# Mutating a minibinder against bis(5'-nucleosyl)-tetraphosphatase

The target is a bacterial bis(5'-nucleosyl)-tetraphosphatase (asymmetrical).

Target sequence: MLHEKSCGAIVYRKYHGNTEILLIKHINSGHWSFPKGHVEKGETEIETARREIMEETSIDVIIDPTFRETVTYSPKKDTVKVVVYFLAKAKNVDFSPQEGEIAEIRWVDISYAGNILSYENDRTIVAKAKSAIKENH

Starting minibinder sequence: DEPDPDRPNPKALLSEEVARVAVLELLEEEGMSAAQVIALLRRQAEGFSRESLARLLRVTREIAAEQ

Every structure and every effect on binding described here is a computed prediction, not a measurement.

## Round 1: F48R

F48R is predicted to destabilize the complex severely. The binder's Phe48, in the loop after helix 2, lies against target Thr72, Tyr73 and Ser74. The arginine variant cannot be placed reliably, so its contacts are unknown, but a flexible, charged chain is probably a poor substitute for the flat ring. The starting design remains the running best.

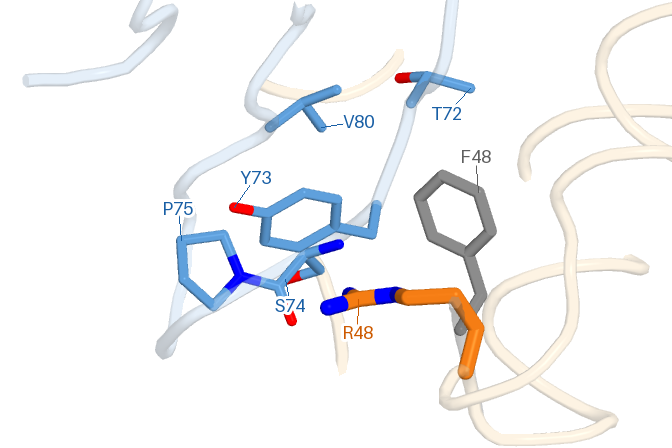
F48R laid onto the earlier pose, with the old side chain gray, the new one orange, and target Thr72, Tyr73, Ser74, Pro75 and Val80 blue. These views use one predicted model apiece and draw its polar contacts as dashes; the description keeps to bonds found in a majority of the models.

## Round 2: D6H

D6H leaves predicted binding about the same and is not kept. In the binder's N-terminal loop, Asp6 forms a salt bridge with target Lys36 and a backbone hydrogen bond to target Tyr119. Histidine exchanges these for contact with target His26, while binder Glu46 loses its bond to the target's Asn121 backbone. The salt bridge appears replaceable.

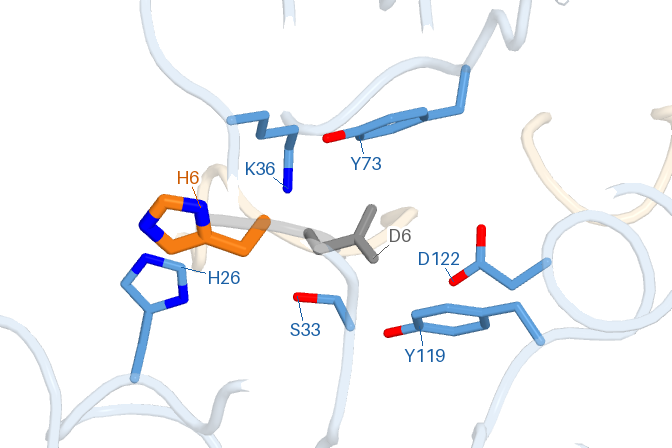
D6H among target His26, Lys36, Tyr73 and Tyr119.

## Round 3: D4H

With D4H, the design ranks worse than the running best, so Asp4 stays. This binder loop residue has no lasting partner, whereas histidine reaches target His26 and Ser29. Meanwhile, binder Glu46 loses its packing against target Glu120 and its bond to the Asn121 backbone. The new loop contacts may come at the expense of more useful ones elsewhere.

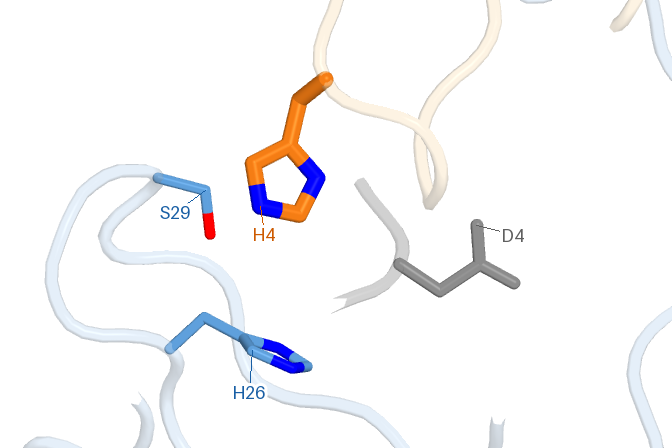
D4H beside target His26 and Ser29, with the old binder laid onto the new pose.

## Round 4: E25Y

E25Y is predicted to strengthen binding, and this variant becomes the running best. On binder helix 1, Glu25 touches target His3. Tyrosine instead rests against target Leu2 and Val82 and hydrogen-bonds to Lys5, a mixed patch that plausibly suits a nonpolar ring with a polar tip.

Elsewhere, binder Val21 meets target Met1, and binder Gln44 gains a hydrogen bond to target Thr72. The improvement comes even though binder Glu30 loses its salt bridge to target Lys5 and binder Leu40 loosens from target Thr70 and Thr72.

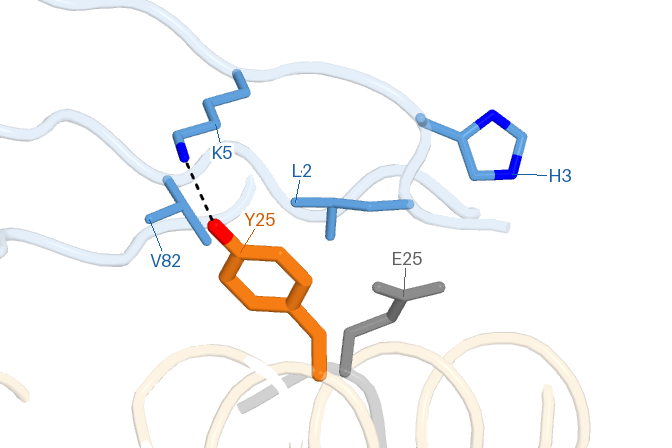
E25Y with target Leu2, His3, Lys5 and Val82.

## Round 5: S15Y

The mutation S15Y is expected to hurt and is set aside. Just before helix 1, binder Ser15 hydrogen-bonds to target Asp78 through both backbone and side chain. Tyrosine keeps the backbone bond, but its side chain merely leans against the aspartate. Several other contacts shift too, although a likely cost is losing a short hydroxyl well placed for the carboxylate.

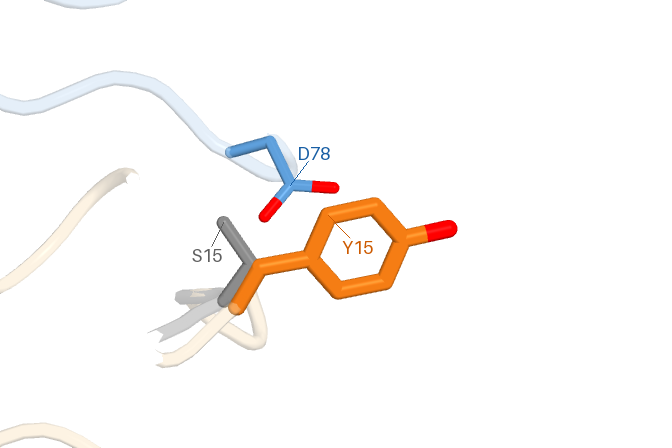
S15Y next to target Asp78.

## Round 6: E2D

E2D ranks better and joins the running best. Neither side chain at this position in the binder's N-terminal loop keeps contact with the target, so the effect seems indirect. Binder Asp6 gains a hydrogen bond to target Tyr73, and binder Glu46 recovers its packing against target Glu120 and its bond to the Asn121 backbone. Binder Pro3 and Pro5 lose contacts, suggesting that the loop settles differently.

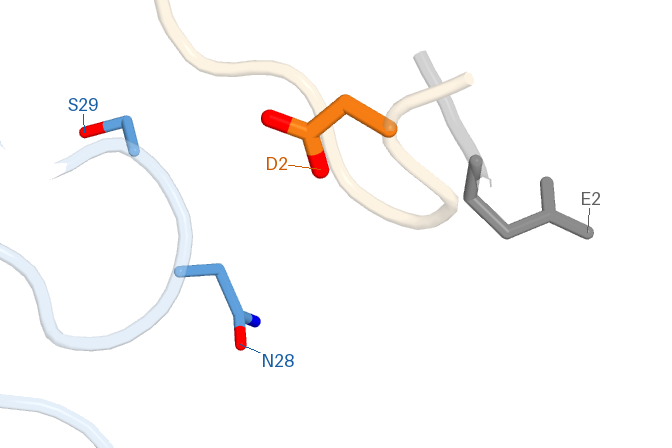
E2D with target Asn28 and Ser29.

## Round 7: P3D

P3D makes no appreciable difference to the ranking and is not retained in this round. Binder Pro3 now lacks a stable partner, while aspartate touches target His38 and makes a backbone hydrogen bond to target Lys81. Extra contacts near the end of a chain need not improve predicted binding.

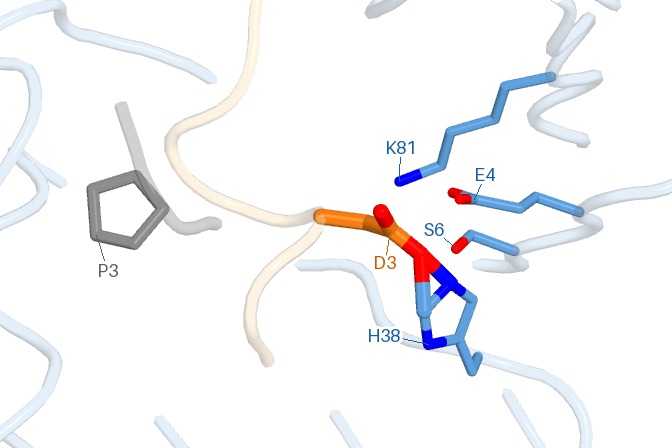
P3D near target Glu4, Ser6, His38 and Lys81, with the old binder laid onto the new pose.

## Round 8: N9R

Predicted binding is essentially unchanged by N9R, and the running best stands. The binder's loop residue Asn9 pairs backbone to backbone with target Ser74 and touches Pro75. Arginine holds neither contact, and binder Pro8 also leaves target Tyr73 and Tyr119. Binder Glu46 gains packing against target Asn121, but the contacts do not readily explain why the losses cost so little.

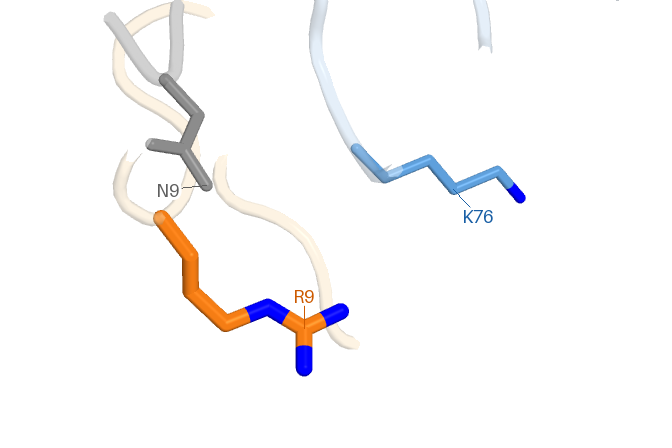
N9R and target Lys76, with the old binder laid onto the new pose.

## Round 9: R7M

R7M ranks level with the running best and is not adopted. In the binder loop, Arg7 lies against target Ser29, His31 and Tyr119 and hydrogen-bonds to His31. Methionine keeps the packing against both rings, and binder Phe48 gains contact with target Val80. A long side chain may be sufficient here, with or without a charge.

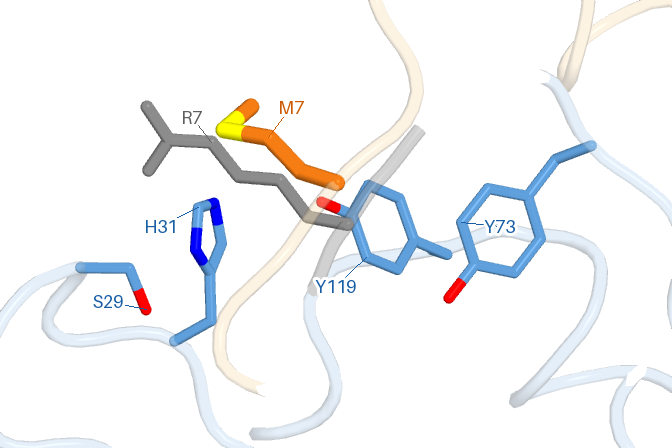
R7M amid target Ser29, His31, Tyr73 and Tyr119.

## Round 10: R43A

R43A is expected neither to help nor to hurt, so Arg43 remains. On binder helix 2, this arginine sits near the positive charge of target Lys128. Alanine removes that pairing and only grazes target Asn121, which suggests that any repulsion is minor.

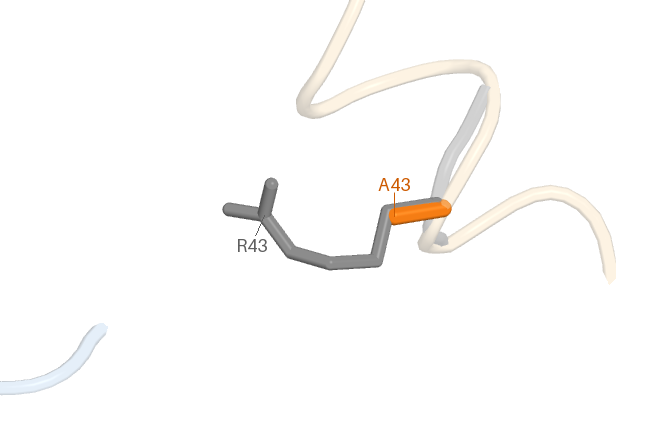
R43A, with no target residue close enough to be drawn.

## Round 11: E46D

E46D is predicted to impair binding and is dropped. From binder helix 2, Glu46 lies along target Tyr119 and Glu120 and hydrogen-bonds to the backbone of Glu120 and Asn121. Aspartate sustains none of this, and binder Asp6 loses its bond to target Tyr73. One methylene shorter, the side chain probably leaves its charge out of reach of the backbone donors.

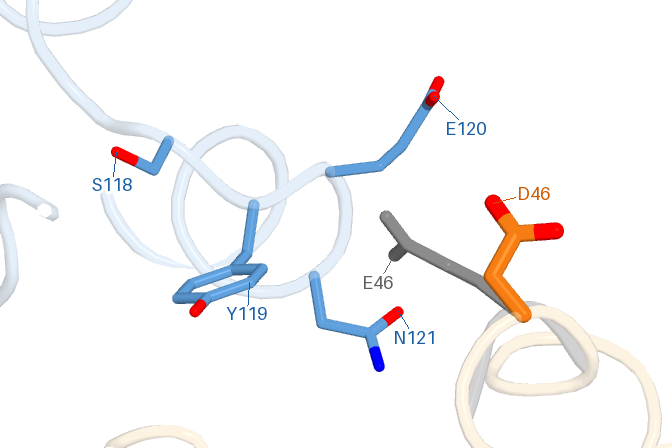
E46D facing target Ser118, Tyr119, Glu120 and Asn121.

## Round 12: A12M+L14V+L40N+E46N

The combination A12M+L14V+L40N+E46N ranks far worse, and none of it is kept. In the running best, the binder loop sets Ala12 against target Lys76 and Leu14 against target Asp78, Thr79 and Val80. On helix 2, Leu40 skims target Thr70 and Thr72, while Glu46 engages target Tyr119 to Asn121.

The variant has no trustworthy modelled placement. Shortening Leu14 or enlarging Ala12 could spoil the binder loop's fit, but no single mutation can be blamed.

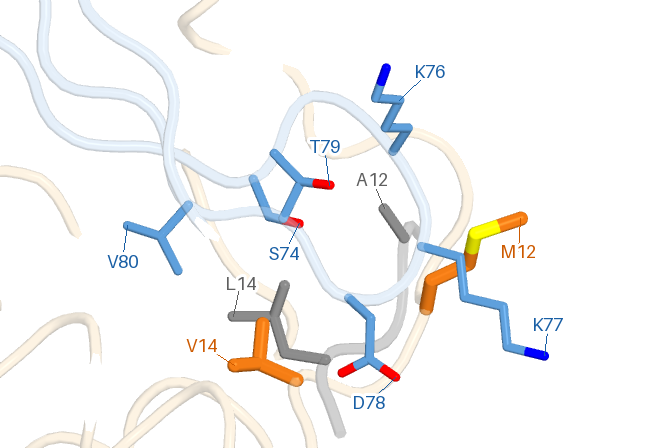
A12M+L14V alongside target Ser74, Lys76, Lys77, Asp78, Thr79 and Val80.

## Round 13: P3D+E16D+E17A+L40K

Together, P3D+E16D+E17A+L40K are predicted to stabilize the complex, and all four enter the running best. Binder position 3 in the loop and positions 16 and 17 on helix 1 have no persistent target partners before or after. On helix 2, Lys40 replaces leucine's marginal contact with hydrogen bonds to the backbone and side chain of target Thr70. Binder Arg43 also no longer lies close to target Lys128.

Lysine's amino group suits the oxygens of this target strand and offers a plausible explanation, but L40K is never tested alone.

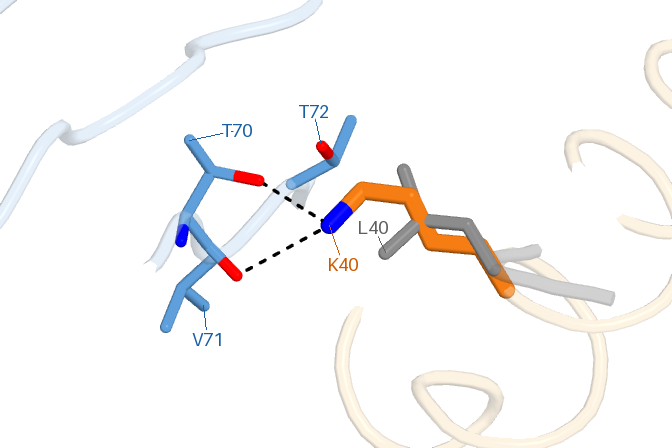
L40K by target Thr70, Val71 and Thr72.

## Round 14: V18A

V18A is predicted to improve binding and is carried forward. On binder helix 1, Val18 touches target Asp78 and Thr79, whereas alanine touches only Asp78. No new contact explains the gain. The smaller residue may fit more easily against the target loop, and alanine generally favors a helix more than valine does.

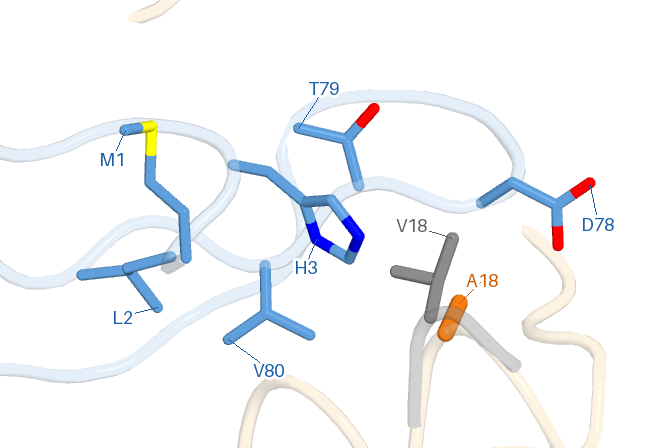
V18A with target Leu2, His3, Asp78, Thr79 and Val80.

## Round 15: A18Q

At the same position, A18Q is predicted to weaken binding, so the binder keeps Ala18. Both residues touch target Asp78, and the contacts alone do not distinguish them. Since alanine outranks both valine and glutamine, limited room is a reasonable inference.

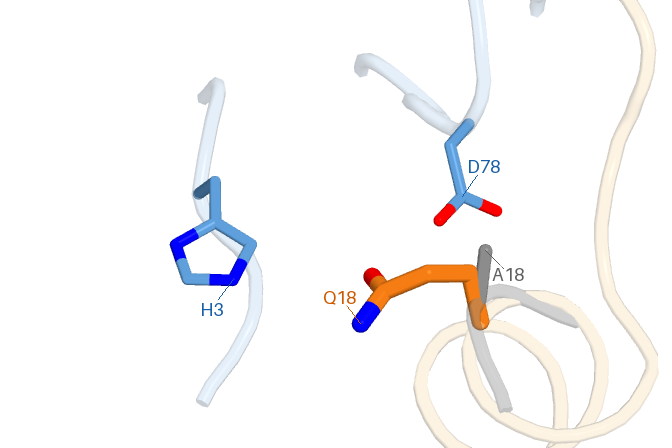
A18Q near target His3 and Asp78.

## Round 16: E46S

E46S ranks about the same as the running best, which keeps Glu46. Serine replaces this helix 2 glutamate's packing and its bonds to the target backbone with a hydrogen bond to target Glu120. A negative charge therefore seems unnecessary here. What may separate glutamate and serine from aspartate is that each finds a hydrogen-bonding partner.

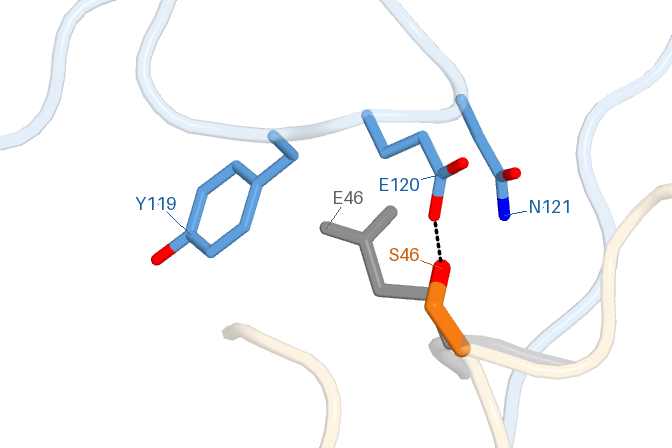
E46S beside target Tyr119, Glu120 and Asn121.

## The resulting design

The overall best design carries E2D+P3D+E16D+E17A+V18A+E25Y+L40K. It ranks far better than the start, and its interface is predicted with confidence.

Final sequence: DDDDPDRPNPKALLSDAAARVAVLYLLEEEGMSAAQVIAKLRRQAEGFSRESLARLLRVTREIAAEQ

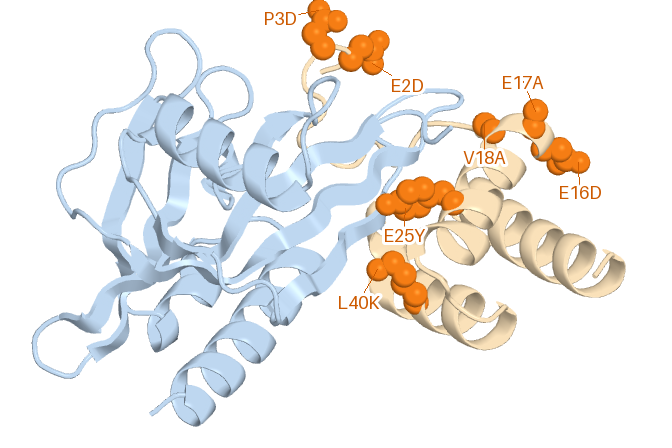
The whole final complex, with the target pale blue, the binder pale orange, and side chains that differ from the start as orange spheres.

## What this target wants from a binder

The predictions favor a binder that follows the target's strand and loop from Thr70 to Val82. Binder Gly47 and Leu13 bond backbone to backbone with target Ser74 and Asp78, respectively. Binder Gln44 bonds to the strand's backbone, and binder Leu14 and Ala22 cover target Val80. These roles are modelled but not individually tested.

Among side chains, the predictions favor phenylalanine at binder position 48, tyrosine at 25 between target Lys5 and Val82, a short hydroxyl at 15 for target Asp78, and a small residue at 18. Position 46 does best with a group that can hydrogen-bond around target Glu120, either glutamate or serine. Lysine at 40 suits target Thr70, although its support comes from a combined mutation, and aspartate at 2 seems to help indirectly.

The binder substitutions to avoid are arginine at 48, tyrosine at 15, larger residues at 18, aspartate at 46 and histidine at 4, along with A12M+L14V+L40N+E46N as a set. Positions 3, 6, 7, 9 and 43 tolerate the single mutations tried, even as contacts come and go, so added contacts alone are a poor guide to predicted binding.